# Mutating an antibody Fv against a Bacteroides faecis helix-turn-helix protein

The target is a helix-turn-helix domain-containing protein from Bacteroides faecis.

Target sequence: MEKVSKKRGKIITDREELLVCQQYKDGWTLRKIATYANISQTTVMAILRRREIPLRNGKQITEEQEKQVIDLYLSGGKIKEIMSKTGVKSEQTIYRIINNAGIDKRRR

Starting Fv, numbered sequentially along each chain: VH: EVQLVQSGAEVKKPGESLKISCKGSGYLSTQKSVGWVRQMPGKGLEWMGDILPLNSNTYYSEKFKVQVTISADKSISTAYLQWSSLKASDTAMYYCARTYGPNTDSFQYWGQGTLVTVSS VL: DIVMTQTPLSLSVTPGQPASISCRSSQSLELEPGDNYLHWYLQKPGQSPQLLIYEASRRYEGVPDRFSGSGSGTDFTLKISRVEAEDVGVYYCMQDAGETLTFGQGTKVEIK

Modelled complex:
Amino acid sequence: MEKVSKKRGKIITDREELLVCQQYKDGWTLRKIATYANISQTTVMAILRRREIPLRNGKQITEEQEKQVIDLYLSGGKIKEIMSKTGVKSEQTIYRIINNAGIDKRRR
Amino acid sequence: EVQLVQSGAEVKKPGESLKISCKGSGYLSTQKSVGWVRQMPGKGLEWMGDILPLNSNTYYSEKFKVQVTISADKSISTAYLQWSSLKASDTAMYYCARTYGPNTDSFQYWGQGTLVTVSS
Amino acid sequence: DIVMTQTPLSLSVTPGQPASISCRSSQSLELEPGDNYLHWYLQKPGQSPQLLIYEASRRYEGVPDRFSGSGSGTDFTLKISRVEAEDVGVYYCMQDAGETLTFGQGTKVEIK
């Protein structure tokens, strides 16, 4: 008998579910959250649904908004200020833009 | 600039073991997945699997999950792809690639490739 | 696994003319409203792959604006408005909507 995958039948604690929710709010991909927690993407979605976490809104970000986000981030702007100035509605979208553009996270 | 440097080309015989490496220059965030991609001679790209160094959790393509082992050593910023028993059909170019962070699964950085030749 | 199908598999283009490559998935890649988990890569002859377009339509940094991506759900397109000699190579789409990642078969673009 082959070894059963850890993802199957895993019992996840309240604390782990809250981390799933926080990672989602922080902009982690569903796949990365599932990999980190060693659970399926289906289980991730079920957790978010049970905890009433709204699905992220992937509204199309214009090229101009994307450029503005990148420029402001590289200039040291605070995330909330970047959101206000660019019209981007969530922090997770900001980090998705930054990560996809190949920009390393700022150090203090 | 981030660079991924892979170990050199290998010429092996069927049945031999092999472990190839992918070393990242600079700081390697534990939240950046490292994936392995196979390209057989004259063929397209095949994702084999990836690893999240933060906790060493891995995903494998169903095709490759019993054929290879993916691992990482965070202390030296290195990921590995390993066979316990090579087959001639394992002859291919192997790339490592890295996602930029937890907010994307696209591969922004690629190693130069490791050519593995398995022949009797 | 989500199957990714590219058409055409080979494309011969006169320099300066447009090119268009299609990628179709066996399942929707739109996991969240407006978020399409589809990326495009170019592998130039003798080189490693390089990212061109992420999230269906966003150009990676340094990619010329003659490259554009579009589509949603199961149908995606990469367009090159004016093909140049340096654009020769094999183009791949890739999905990250599932637990496993899959590439399309590749489209070889060459100059005639």

All structures and changes in binding described here are computed predictions, not measurements.

## CDR-H1 and CDR-L1

The first variant carries heavy-chain K32S, replacing a CDR-H1 lysine that has no consistent contact with the target. It comes out ahead in the prediction and becomes the baseline. The serine only grazes target Lys32, while heavy-chain Tyr100 loses two hydrogen bonds to the target backbone and heavy-chain Tyr59 leaves target Arg31. Those contacts don't explain the gain, but removing a positive charge near the target's own lysine may relieve repulsion.

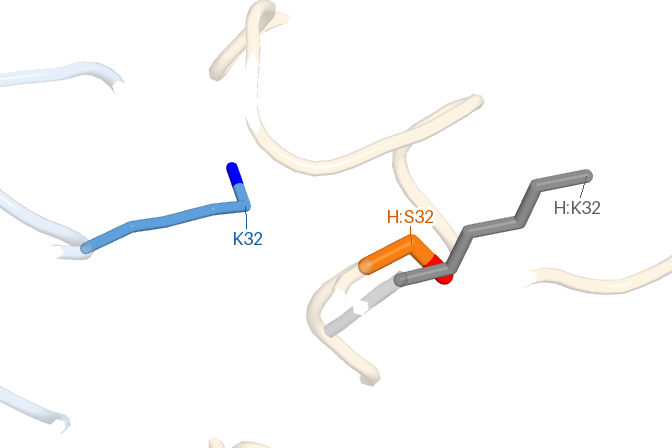
Heavy-chain K32S, with the old side chain in gray, the new one in orange and target Lys32 in blue. In every panel, a dashed line is a polar contact in that particular model; the discussion ignores those that don't recur across predictions.

Light-chain D35I changes a CDR-L1 aspartate that pairs with target Arg96 in the starting model but has no stable partner in the baseline. The prediction puts this variant far ahead, and the mutation is kept. Ile35 lies against target Arg56 and Gly58, although light-chain Glu99 lets go of target Gln41. A branched hydrocarbon probably suits this spot because it can cover both the aliphatic stem of an arginine and the exposed backbone of a glycine.

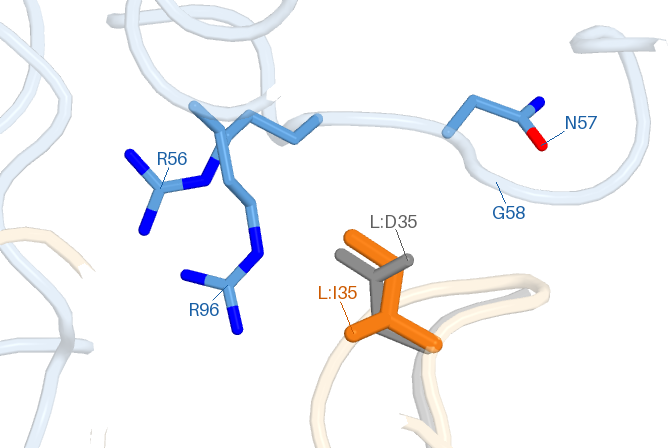
Light-chain D35I with target Arg56, Asn57, Gly58 and Arg96.

## CDR-H3 and its neighbors around target Tyr24 and Trp28

Heavy-chain N103H replaces a CDR-H3 asparagine that touches target Gly27 and hydrogen-bonds to target Asn99 and the Trp28 backbone. Predicted binding is about level, so the asparagine stays. Histidine keeps the Asn99 bond, moves its backbone bond to target Asp26 and also rests on target Trp28 and Tyr95. It seems to trade one workable polar arrangement for another.

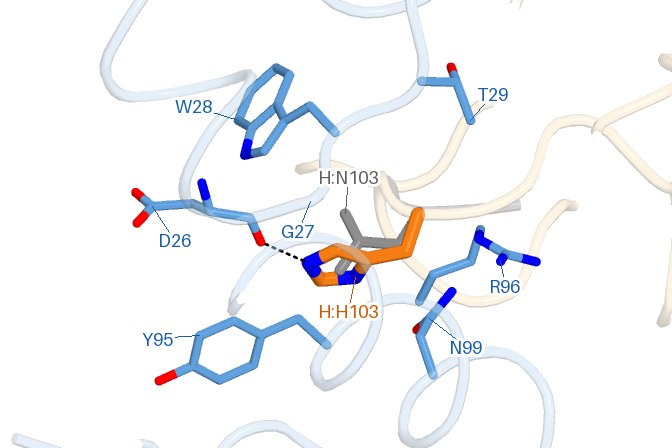
Heavy-chain N103H among target Asp26, Gly27, Trp28, Tyr95 and Asn99.

In CDR-L1, light-chain E32F replaces a glutamate that hydrogen-bonds to target Tyr24, lies against Tyr24 and Leu30, and forms a salt bridge with Arg56. The variant falls far behind in the prediction and is dropped. No reliable bound arrangement emerges, so there are no new contacts to read. The likely problem is that a phenyl ring can supply neither the charge nor the hydrogen bond.

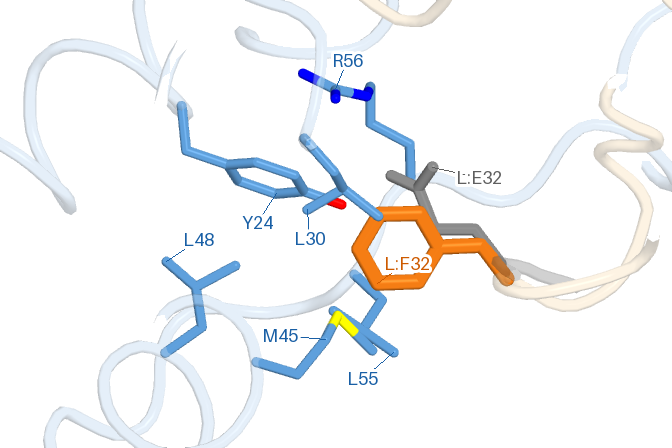
Light-chain E32F, overlaid on the baseline pose, with target Tyr24, Leu30 and Arg56.

Light-chain A97H alters a CDR-L3 alanine whose backbone hydrogen-bonds to target Gln41. The prediction is roughly a tie, and alanine is retained. Histidine makes the same bond, as you might expect of a contact that doesn't use the side chain.

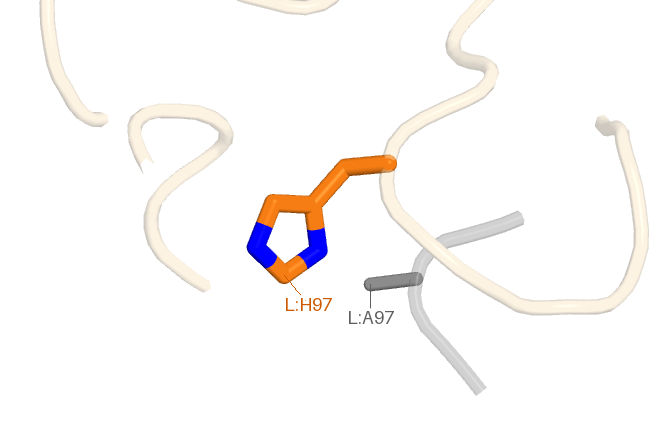
Light-chain A97H, with no target residue near enough to draw.

Heavy-chain Q31L puts leucine in place of a CDR-H1 glutamine resting on target Trp28. It comes out even in the prediction and is not adopted. Leucine rests on the same ring, which suggests that either side chain covers it adequately.

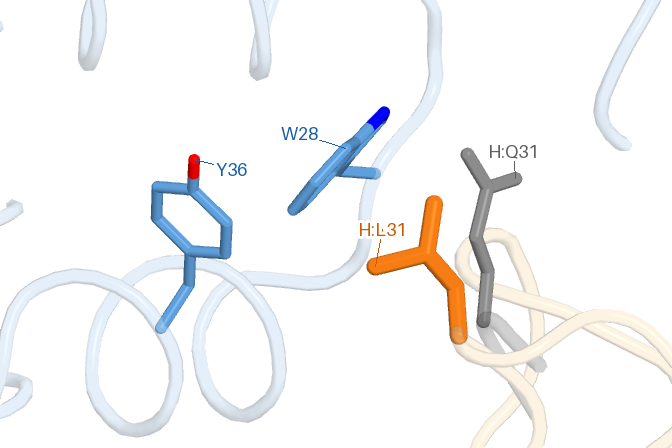
Heavy-chain Q31L beside target Trp28 and Tyr36.

Heavy-chain P102A removes a CDR-H3 proline that also touches target Trp28 and shares a backbone hydrogen bond with target Thr29. Computed binding hardly moves, so the baseline stands. Alanine preserves both contacts, and the loop apparently holds its shape without the proline ring.

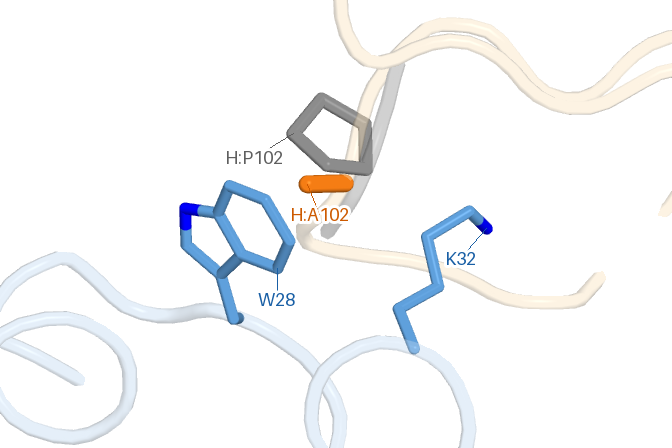
Heavy-chain P102A with target Trp28 and Lys32.

## The CDR-L1 tip and the target's Arg56 loop

Light-chain E32D keeps the charge but shortens the glutamate that contacts target Tyr24, Leu30 and Arg56. This variant lands far behind in the prediction, and glutamate stays. Aspartate still touches Leu30 and pairs with Arg56, but it loses Tyr24, the Fv shifts, and light-chain Ile35 comes off Arg56. Taken with E32F, this suggests that the position needs an acid long enough to reach the tyrosine and the arginine together.

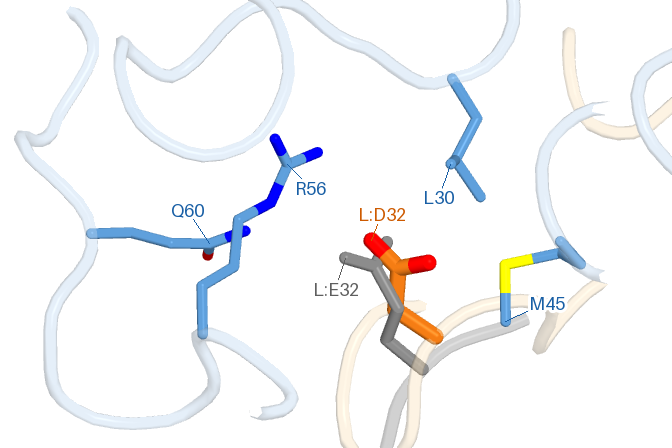
Light-chain E32D with target Leu30, Met45, Arg56 and Gln60.

Two residues along, light-chain G34P replaces a glycine that just brushes target Gly58 and Lys59. In the prediction it trails the baseline by a wide margin and is discarded. Proline makes only glancing contact with target Asn57 and Gly58. The binding geometry changes, with light-chain Pro33 losing target Leu55, light-chain Ile35 losing target Arg56, and heavy-chain Thr99 losing its bond to target Lys32. Glycine's backbone freedom probably lets this loop place its neighbors against the target.

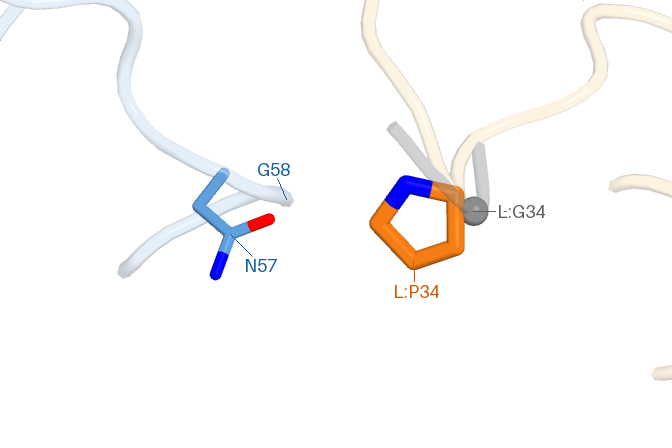
Light-chain G34P next to target Asn57 and Gly58.

## The loops around target Arg31 and Lys32

Heavy-chain G101E adds an acid in CDR-H3, where glycine lightly touches target Lys32. The two designs come out about equal in the prediction, so glycine remains. The glutamate finds no lasting partner, and heavy-chain Pro102 loses its bond to target Thr29, while light-chain Glu99 picks up target Ser40 and Gln41. Gains and losses may cancel. Putting an acid near a lysine does not guarantee a salt bridge.

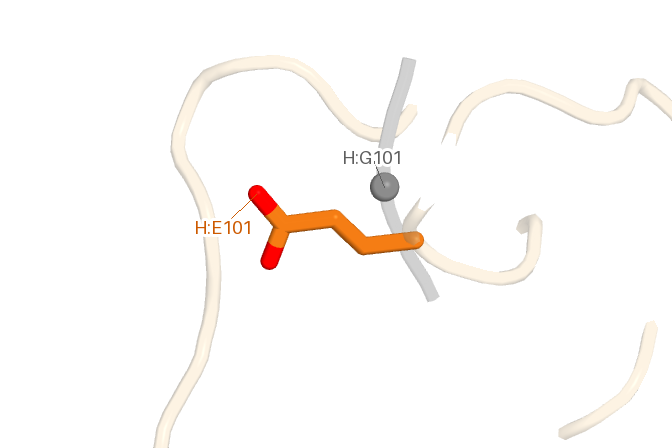
Heavy-chain G101E, with no target residue within drawing distance.

Light-chain D96S swaps out a CDR-L3 aspartate in marginal contact with target Arg31. It pulls ahead in the prediction and joins the baseline. Serine only skims target Arg31 and Gln41, and heavy-chain Tyr60 gains contact with target Lys3. The local contacts offer no clear explanation. One possibility is that a small neutral group costs less to shield from water than a charge with no firm partner.

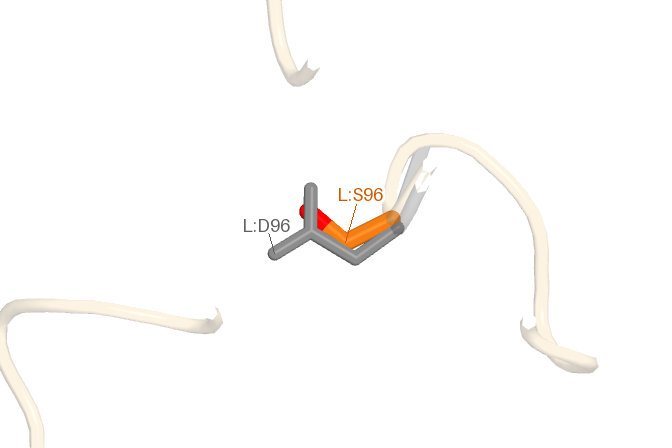
Light-chain D96S, with no target residue close enough to show.

Heavy-chain Q31L is tried on this updated baseline, where the glutamine still sits against target Trp28. The predicted result is another draw, and glutamine is kept. Leucine now reaches target Tyr36 as well, and its backbone bonds to target Lys32. However, heavy-chain Asn55 stops leaning on that tyrosine and heavy-chain Thr104 loses its bond to that lysine, so the contacts appear merely redistributed.

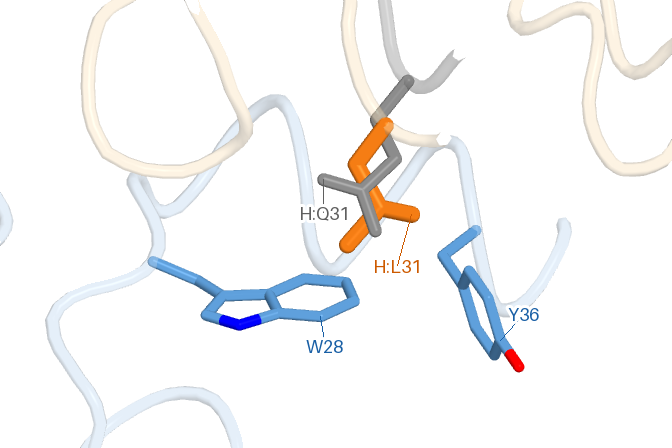
Heavy-chain Q31L shown with target Trp28 and Tyr36.

Light-chain G98H gives a side chain to a CDR-L3 glycine whose backbone hydrogen-bonds to target Arg31 and Gln41. Neither design leads in the prediction, and the baseline is unchanged. Histidine retains only the Arg31 bond, so the Gln41 bond from this position may contribute little.

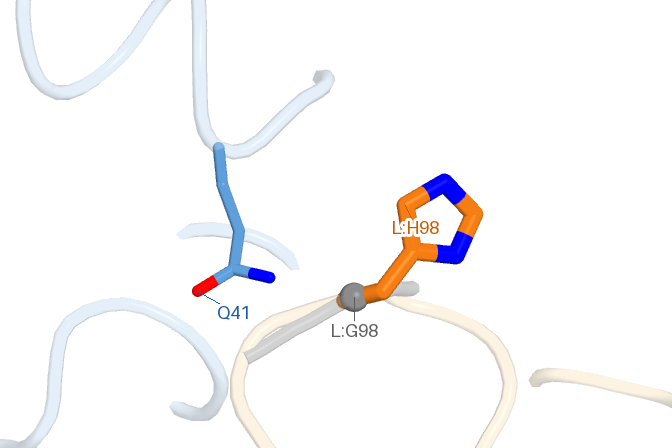
Light-chain G98H near target Gln41.

Heavy-chain D105W replaces a CDR-H3 aspartate that sits against target Thr29 and hydrogen-bonds to it. The prediction leaves this variant far behind, and it is set aside. Tryptophan gives up Thr29 to lie along target Arg31 and Lys32, the Fv moves, and heavy-chain Thr104 loses its bond to that lysine. The indole is probably too large for the site, and the mutation also removes a negative charge beside two basic residues.

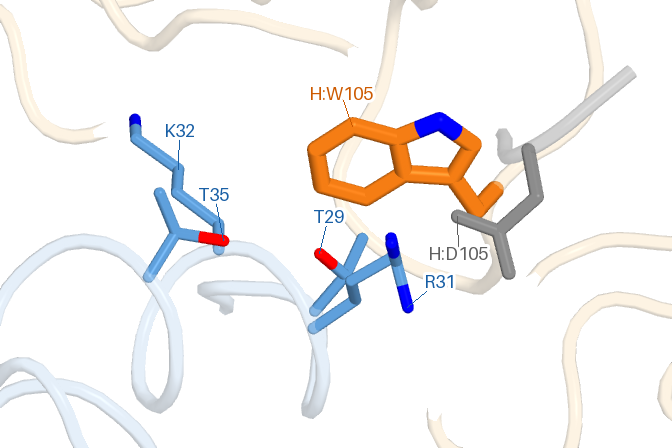
Heavy-chain D105W with target Thr29, Arg31, Lys32 and Thr35.

Heavy-chain D105Y exchanges the same partner of target Thr29 for a ring bearing a hydroxyl. It also comes out far behind in the prediction, so aspartate stays. Tyrosine touches target Arg31 instead of Thr29 and the complex rearranges, with heavy-chain Thr99 and Gly101 losing their bonds to target Lys32. Both aromatics point toward a site that prefers a short acid, though they don't separate size from charge.

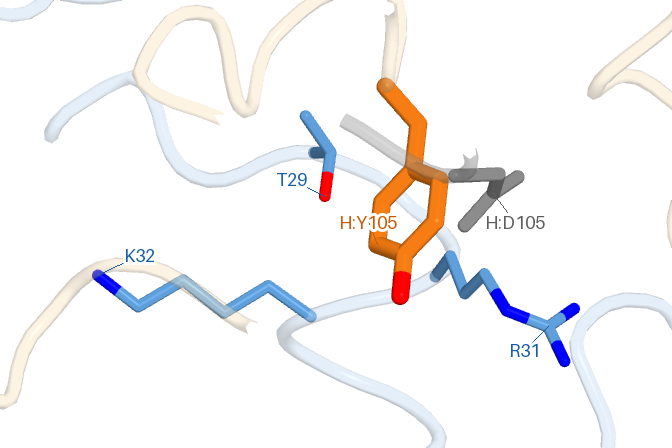
Heavy-chain D105Y with target Thr29, Arg31 and Lys32.

## The interface as a whole

The best design in the series combines heavy-chain K32S with light-chain D35I and D96S. It comes out far ahead of the start in the prediction, with moderate confidence in the modelled interface.

Final Fv: VH: EVQLVQSGAEVKKPGESLKISCKGSGYLSTQSSVGWVRQMPGKGLEWMGDILPLNSNTYYSEKFKVQVTISADKSISTAYLQWSSLKASDTAMYYCARTYGPNTDSFQYWGQGTLVTVSS VL: DIVMTQTPLSLSVTPGQPASISCRSSQSLELEPGINYLHWYLQKPGQSPQLLIYEASRRYEGVPDRFSGSGSGTDFTLKISRVEAEDVGVYYCMQSAGETLTFGQGTKVEIK

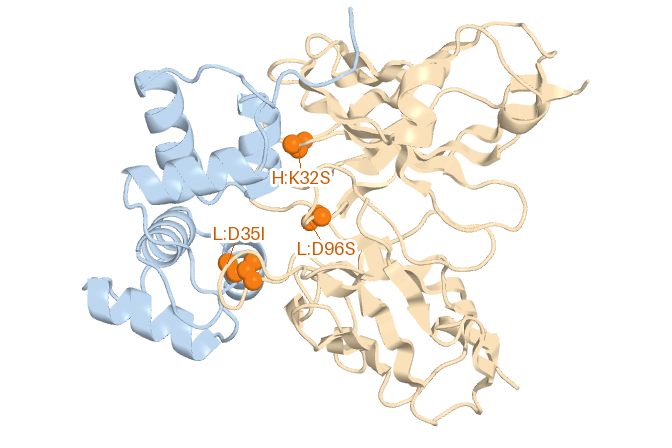
The final complex, with the target in pale blue, the Fv in pale orange and the mutated side chains as orange spheres.

Against this target, the predictions favor two well-placed acids: a full-length glutamate at light-chain 32, spanning target Tyr24 and Arg56, and a compact aspartate at heavy-chain 105, bonded to target Thr29. They also favor a flexible glycine at light-chain 34 followed by a hydrophobic isoleucine against the target's Arg56 loop. At heavy-chain 32 and light-chain 96, a small neutral serine is preferred to the original charged residue.

In the final model, heavy-chain Asp50 also pairs with target Arg31, and other CDR-H2 residues cover target Thr35 and Tyr36, though no variant tests them. The substitutions tried around target Trp28, and at positions that bond through their backbone, bring no predicted gain. What the predictions argue against is shortening light-chain Glu32 or making it aromatic, stiffening light-chain Gly34 with proline, and putting a bulky ring at heavy-chain 105.